# Reshaping a nanobody against a Halanaerobium nuclease

The target is a PD-(D/E)XK nuclease superfamily protein from Halanaerobium, possibly a single domain of it.

Target sequence: MTEAEMVKICYDKFKVNNNYKNIIREVPFLSRSIDMVLVTHKNEIVSIEFKLKNWKQAIKQALDHKNGADRAYICMPEPPTGFNKLFIEELKERGIGLIEFNPADDAINFIIEAEKNDNRWFPNINSLKDIVNRIANKKIFAI

Starting nanobody: QVQLVESGGGLVQPGRSLRLSCAASGYTISNRQMAWYRQAPGKQRELVASIYSSIFIYYADSVKGRFTISRDNGKNTVYLQMNSLKPEDTAVYYCNVNGGKYWGQGTQVTVSS

The predicted pose of the binder on its target:
Amino acid sequence: MTEAEMVKICYDKFKVNNNYKNIIREVPFLSRSIDMVLVTHKNEIVSIEFKLKNWKQAIKQALDHKNGADRAYICMPEPPTGFNKLFIEELKERGIGLIEFNPADDAINFIIEAEKNDNRWFPNINSLKDIVNRIANKKIFAI
Amino acid sequence: QVQLVESGGGLVQPGRSLRLSCAASGYTISNRQMAWYRQAPGKQRELVASIYSSIFIYYADSVKGRFTISRDNGKNTVYLQMNSLKPEDTAVYYCNVNGGKYWGQGTQVTVSS
């Protein structure tokens, strides 16, 4: 299974049961691209970084997301030996959430809830919110 | 084998409350997507509420402010607290896991004088 395949499956799963106001992939932010952004029905911006194995890089990228996102998650399949204890400790210390992807049944499981990010710089928050809104509006007009 | 058992339905007067429960077995619901649907006679099944986590919650417009979805991961159970019930809420209520893959048998809710 590739990262792209996991992202596609998760995107389709997140659309079910209308839990999110909007779901956007490959969102440009601070000269990088966020793999996926979820907009809650309370208009919170939630970022998700997808990785198959490299949890250290996933944390680095999720920390970059926290410059603008209200909450940041990492989505990974659980390794056969379980998630690394240092990974779990780093997530909890940094307030980053964890979504488990199960490739056997394509299940998505929120196993660590992300903390709301209170230390963001307001211009970065507004920048990401503006980018997300522009992308959402383009999809509406493309009808 | 995944099994969902809905309970807590009944006959109640308008303005009263009911709490529905959905106990899951053979599957851990912790931080997974759970949903309540309802189906009134002669109508299609409609989504009432769903929950992924404490911040990813949906309510249909017809139930917003009256219904609250929640879960107890320790009991492997999801709840629907239904306040200020109306005759229009009369339906069979169904619990669901992972957006329709697993269904319970439903519980009847009747709101009538």

All structures and outcomes here are computed predictions, untested in the laboratory. Residues are numbered sequentially along each chain, without an antibody scheme.

The nanobody leans on CDR2. Its Phe56 lies against a largely hydrophobic target patch of Tyr20, Leu38, Thr40, Val46, Tyr73 and Phe110, and its Tyr52 also meets Tyr20 and Phe110. In CDR1, Asn31 pairs backbones with target Phe110, while binder Gln33, Tyr37 and Ser50 hydrogen-bond to the target's Val16–Asn19 stretch.

Each round makes swaps in the template, the best design so far, and is judged against it.

## Round 1: I51L

With I51L in CDR2, predicted affinity is much lower. Ile51 only grazes target Asn19, yet the leucine variant cannot be placed reliably. So faint a contact does not explain the drop, and the swap is discarded.

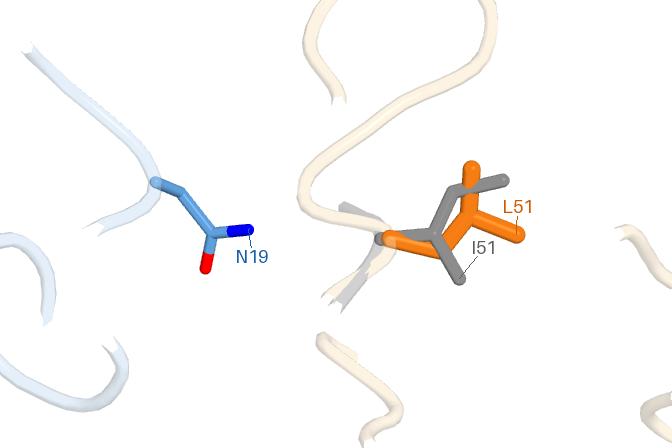
I51L overlaid on the template's pose, with the old side chain gray, the new one orange and target Asn19 blue. The close-ups each come from a single predicted structure, whose polar contacts are dashed; the text follows the consensus of the predictions, so the two can differ.

## Round 2: F56G

F56G gives higher predicted affinity and becomes the template. The ring's packing disappears, but binder Ile55 now reaches target Val46 and Phe110. Gly56 makes a backbone hydrogen bond to target Asn19, while binder Ser50 loses its own. Glycine's flexibility may let the loop resettle with isoleucine covering part of the patch.

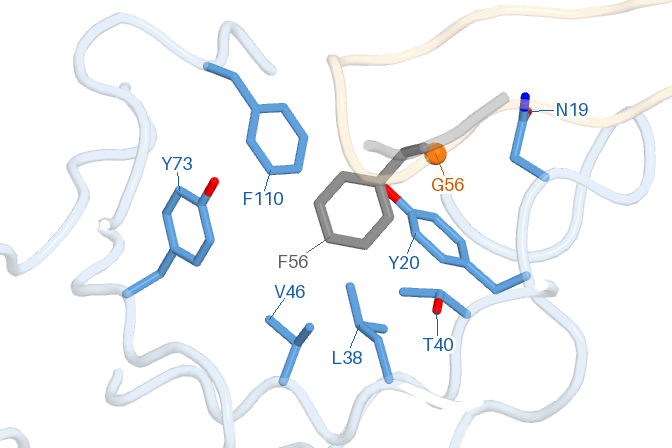
F56G with target Asn19, Tyr20, Val46 and Phe110.

## Round 3: G100N

Predicted affinity is lower after G100N in CDR3, so the template stands. Neither residue holds a lasting contact with the target. Binder Ser50 regains its backbone bond to target Asn19, which leaves the decline unexplained.

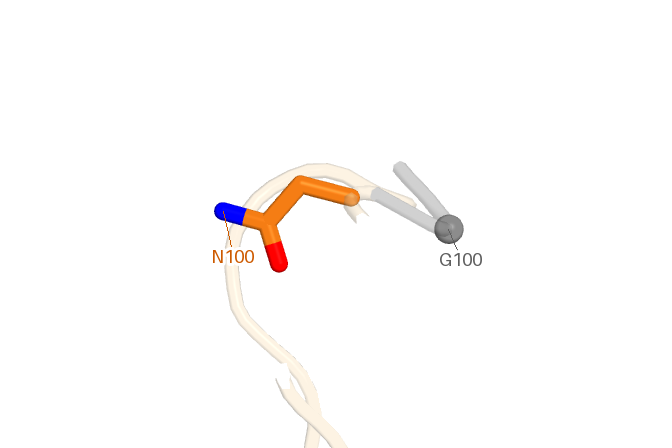
G100N, with no target residue near enough to draw.

## Round 4: N31D, S53E, G56A

Together, N31D, S53E and G56A leave predicted affinity far lower, with no dependable pose. In the template, these positions touch target Asn109, Phe110 and Asn19, respectively. A carboxylate beside the Phe110 ring could be costly, but no swap is tested separately.

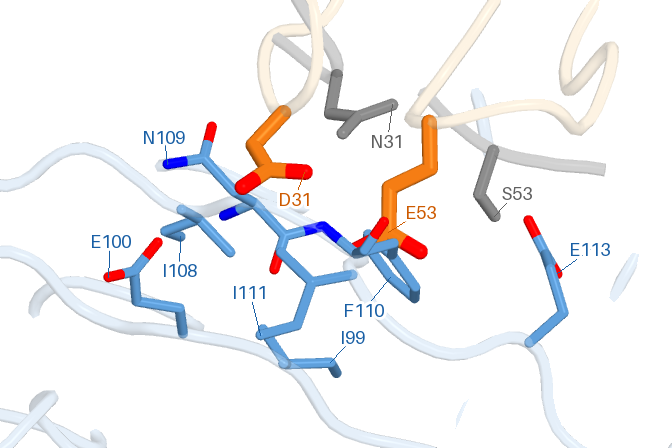
N31D and S53E on the template's pose, near target Asn109 and Phe110.

## Round 5: Y58T

Y58T lowers predicted affinity. Tyr58 rests against target Asn18 and His41; threonine bonds to the Asn18 backbone and touches Asn19 but no longer reaches His41. Binder Gln33 and Ser50 also lose hydrogen bonds to target Asn17. The ring may help seat the nanobody along this loop, and it stays.

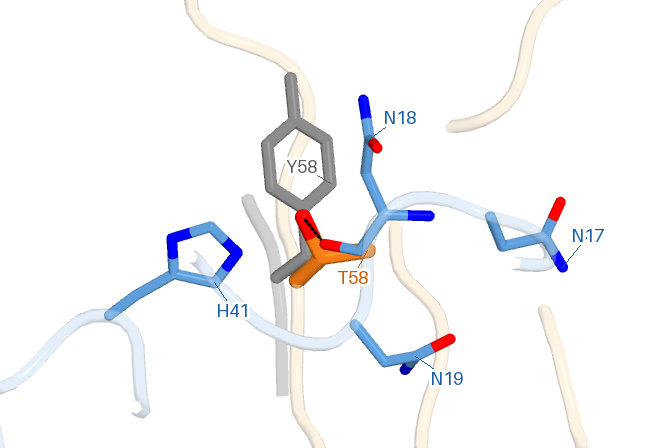
Y58T beside target Asn17, Asn18, Asn19 and His41.

## Round 6: G56L

Predicted affinity is much lower with G56L. Glycine's backbone bonds to target Asn19, whereas the leucine variant finds no convincing placement. Lost backbone freedom may matter, but bulk alone is a poor explanation, since the larger phenylalanine does dock.

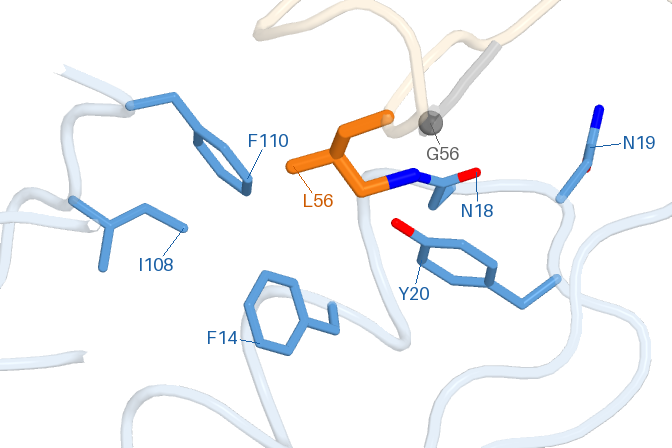
G56L near target Asn19, Tyr20 and Phe110.

## Round 7: S30R, I57N, Y58I

Combining S30R, I57N and Y58I sends predicted affinity far lower and leaves the pose uncertain. Binder Ser30 and Ile57 only brush the target. Losing Tyr58's packing against target Asn18 and His41 would fit round 5, though any of the swaps could contribute.

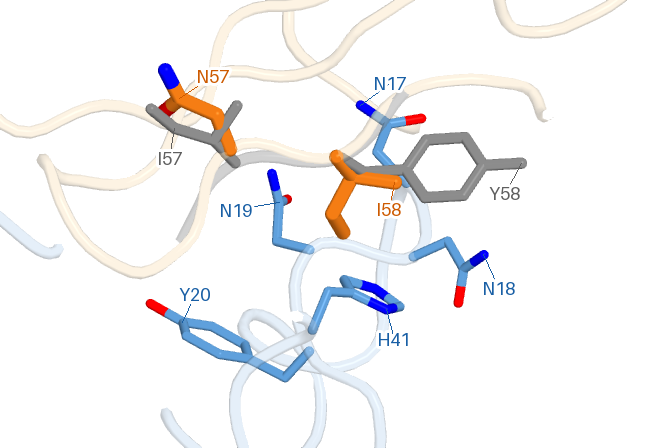
Y58I and I57N on the template's pose, beside target Asn18, Asn19 and His41.

## Round 8: N31I, I51P, S54D

The N31I, I51P and S54D variant has much lower predicted affinity and no reliable placement. Binder Ser54 had hydrogen-bonded to target Glu113, which aspartate might repel. Proline could also distort CDR2, and replacing Asn31 may disturb its packing on target Asn109.

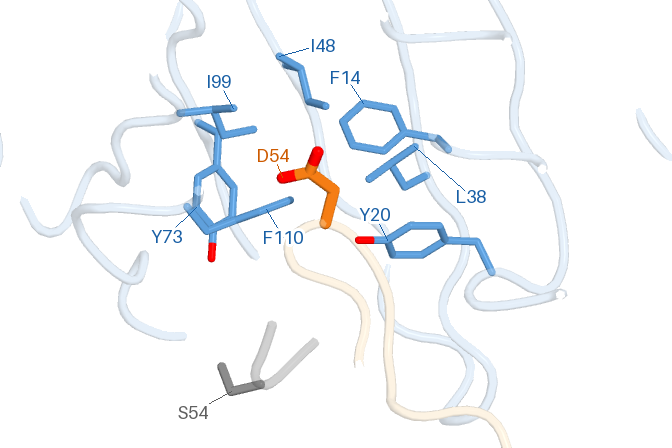
S54D on the template's pose, with target Tyr20, Tyr73 and Phe110.

## Round 9: R32K, S53Y, N96R

After R32K, S53Y and N96R, predicted affinity is far lower, so the F56G design remains the template. There, Arg32 forms a salt bridge with target Asp105, Ser53 meets target Phe110, and Asn96 skims target Asn17. Larger residues at 53 and 96 may crowd the interface, but the variant offers no trustworthy pose to check.

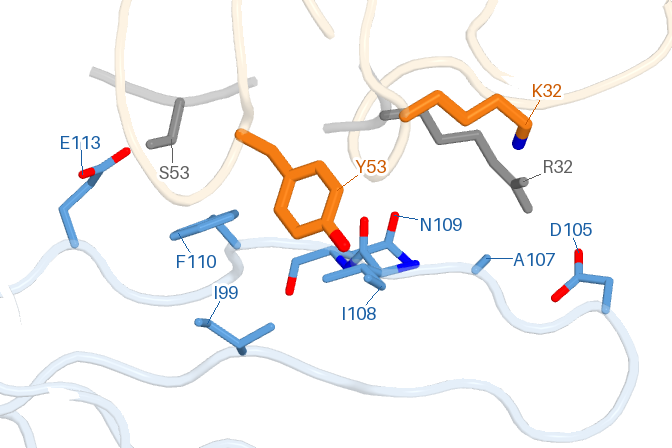
S53Y and R32K on the template's pose, near target Asp105 and Phe110.

## Round 10: I51L, Y52E, I57V

I51L, Y52E and I57V make predicted affinity much higher, and all enter the template. Glu52 gives up tyrosine's contact with target Phe14, keeps Asn19 and Phe110, and hydrogen-bonds to Tyr20, whose hydroxyl suits a carboxylate. Val57 adds a backbone bond to target Asn19. Binder Gln33 shifts from target Val16 and Asn17 to the Lys13 backbone.

Leu51 still hardly touches the target. Harmful alone in round 1, it is evidently either tolerated or outweighed in this company.

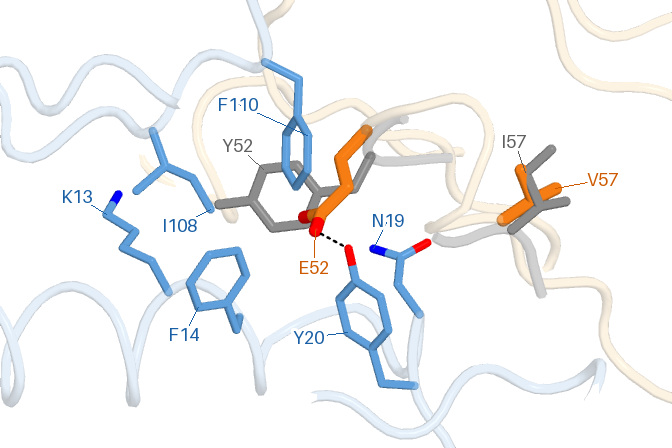
Y52E and I57V with target Phe14, Asn19, Tyr20 and Phe110.

## Round 11: Q33V, E52Y, V57I

Predicted affinity comes out lower for Q33V with the reversions E52Y and V57I. Tyr52 packs more widely than glutamate but lacks the bond to target Tyr20. Val33 loses target Lys13 and Ile108, and Ile57 loses the backbone bond to target Asn19. Wider packing apparently does not repay these losses.

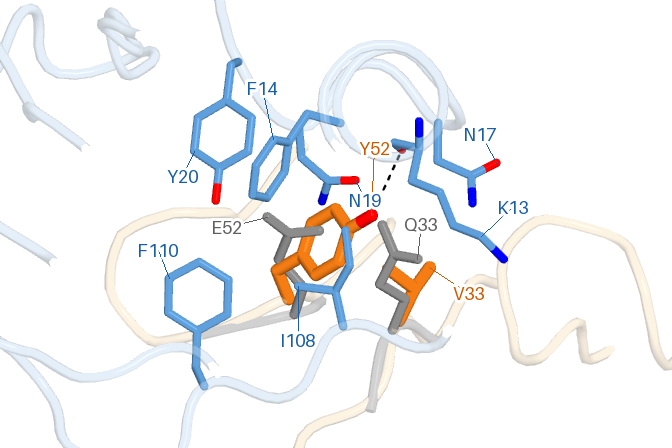
E52Y and Q33V among target Lys13, Tyr20, Ile108 and Phe110.

## Round 12: S50N, Y58H, G99L

Much lower predicted affinity follows S50N, Y58H and G99L. Asn50 keeps a bond to target Asn19 but loses serine's hold on Asn17, and His58 bonds to target Asn18 while leaving His41. Leu99 presses on target Lys13, possibly displacing binder Gln33, which loses its contacts there and at Ile108.

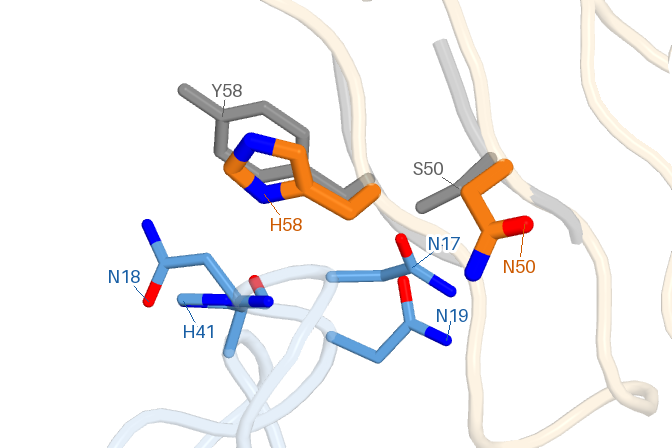
Y58H and S50N beside target Asn17, Asn18, Asn19 and His41.

## Round 13: R32S, I55V, G56N

R32S, I55V and G56N leave predicted affinity essentially unchanged and are not adopted. The shorter Ser32 and Val55 surrender most of their predecessors' contacts, including Ile55's cover of the hydrophobic patch. New hydrogen bonds, from Asn56 to target Tyr20 and from binder Tyr58 to target Asn18, may compensate.

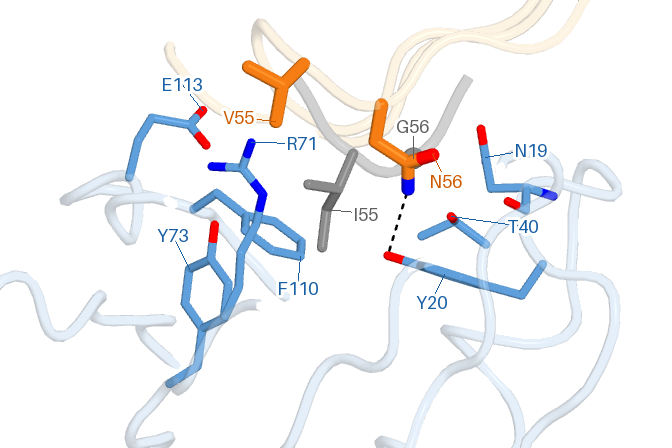
I55V and G56N with target Tyr20, Arg71 and Glu113.

## Round 14: S30Y, S53D, G99V

With S30Y, S53D and G99V, predicted affinity is far lower and the pose is unresolved. Binder Ser30 had no stable contact, Ser53 lay against target Phe110, and Gly99 skirted target Lys13, Val16 and Asn17. Charge at 53 and bulk at 99 are both plausible causes.

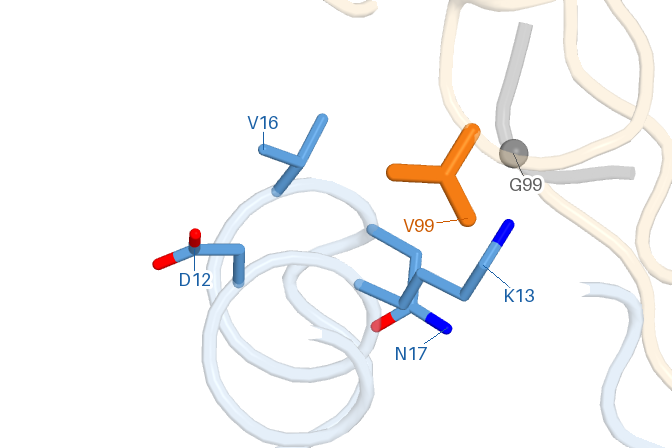
G99V near target Lys13, Val16 and Asn17.

## Round 15: N31H, E52W, G56L

N31H, E52W and G56L yield much lower predicted affinity. His31 preserves the backbone pairing with target Phe110, Trp52 packs broadly, and Leu56 reaches target Leu38 and Phe110. However, binder positions 52 and 55 both let go of target Tyr20, and binder Gln33 leaves target Lys13 and Ile108. As in round 11, particular contacts seem to matter more than coverage.

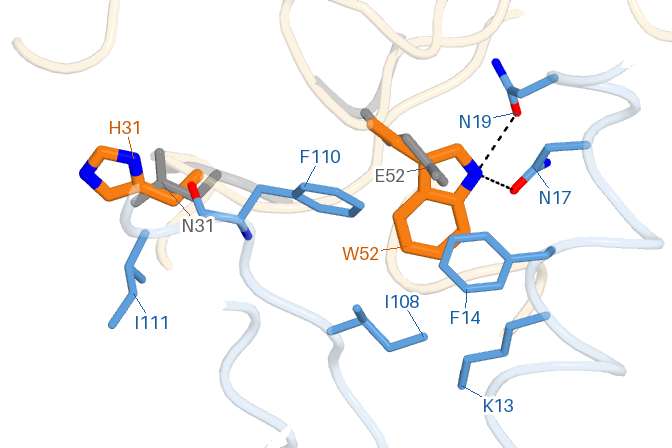
E52W and N31H with target Lys13, Asn19, Phe110 and Ile111.

## Round 16: S50M, S54T, G56A

Predicted affinity falls much lower with S50M, S54T and G56A, and no credible pose emerges. Methionine cannot reproduce the hydroxyl chemistry of Ser50 at target Asn17 and Asn19. Threonine might disturb Ser54's bonds to target Glu113, and alanine might stiffen the loop; their effects cannot be separated.

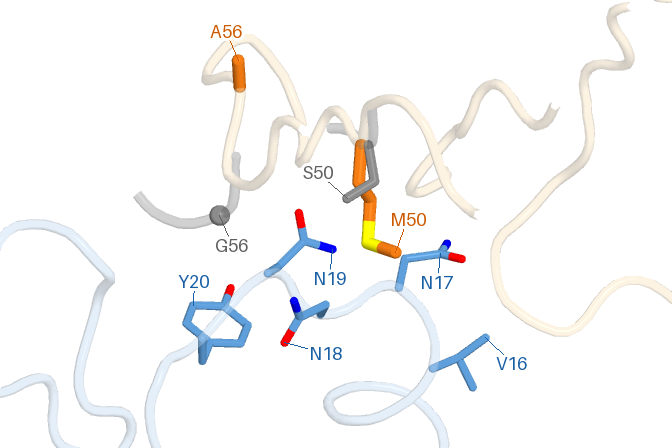
S50M and G56A on the template's pose, near target Asn17, Asn19 and Tyr20.

## Round 17: Y27N, R32E, G99F

For Y27N, R32E and G99F, predicted affinity is far lower. Asn27 loses tyrosine's light touch on target Asp105 and Ala107, and Glu32 retains little of arginine's hold on target Ala107 and Asn109. Phe99 lands on target Lys13, Val16 and Ile108 while binder Gln33 loses Lys13 and Ile108, again suggesting competition for space.

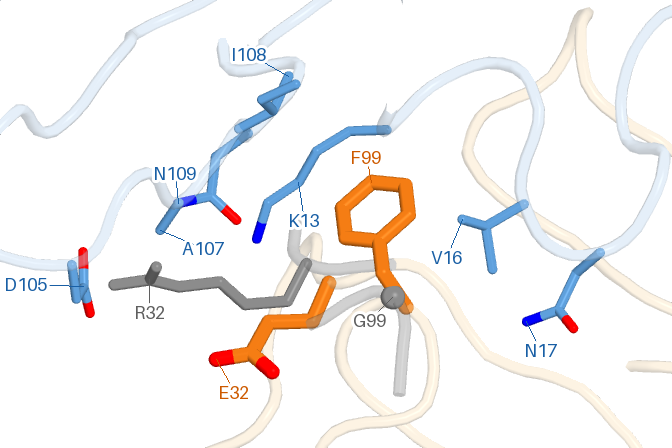
G99F and R32E with target Lys13, Val16, Ile108 and Asn109.

## Round 18: N31H, R32K, G100N

N31H, R32K and G100N bring higher predicted affinity and are carried forward. His31 keeps asparagine's contacts and adds a hydrogen bond to the target's Phe110 backbone. Lys32 matches arginine at target Ala107 and Asn109, Asn100 now rests on target Val16, and binder Tyr27 bonds to target Asp105. Each swap appeared earlier in a losing variant, G100N on its own, so a loss in one setting need not rule a swap out.

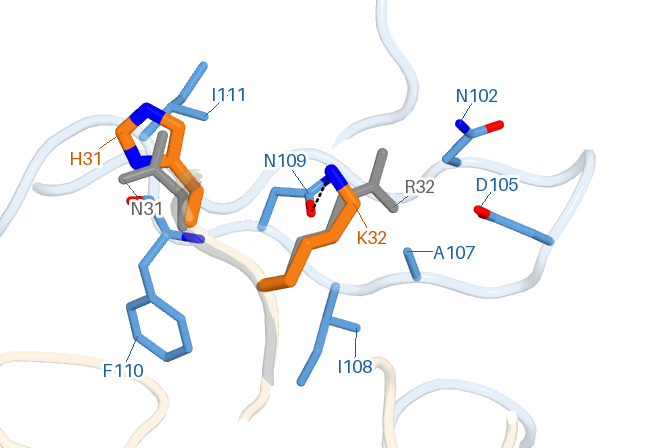
N31H and R32K beside target Ala107, Asn109, Phe110 and Ile111.

## The resulting design

The best design overall comes from round 18: QVQLVESGGGLVQPGRSLRLSCAASGYTISHKQMAWYRQAPGKQRELVASLESSIGVYYADSVKGRFTISRDNGKNTVYLQMNSLKPEDTAVYYCNVNGNKYWGQGTQVTVSS

It carries N31H, R32K, I51L, Y52E, F56G, I57V and G100N. Its predicted affinity is much higher than the starting design's, and its interface is modelled with confidence.

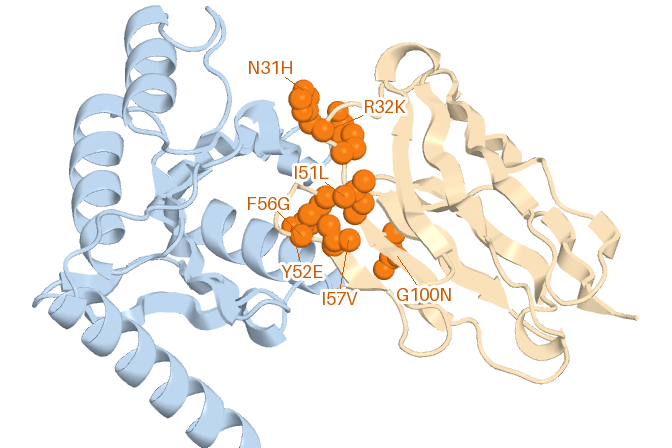
The whole final complex, target pale blue and binder pale orange, with side chains changed from the start as orange spheres.

## What this target wants

Around target Tyr20 and Phe110, the predictions favor a hydrophobic Ile55 beside a flexible Gly56, the only swap to succeed alone. They also favor Glu52 bonding to target Tyr20 and Val57 bonding through its backbone to target Asn19, although these arrived together.

Along the target's Asp105–Glu113 stretch, they favor backbone pairing by binder His31, a long basic residue at 32, and small serines at 53 and 54. Across target Lys13–Asn19, they favor the binder's polar Gln33, compact Ser50 and aromatic Tyr58, supported by Tyr37, Leu47, Asn98 and Asn100.

The predictions disfavor leucine at binder position 56 and threonine at 58. On the weaker evidence of combined swaps, they also argue against aromatics at 52, bulk at 50 or 99, and acidic residues at 31, 32, 53 or 54.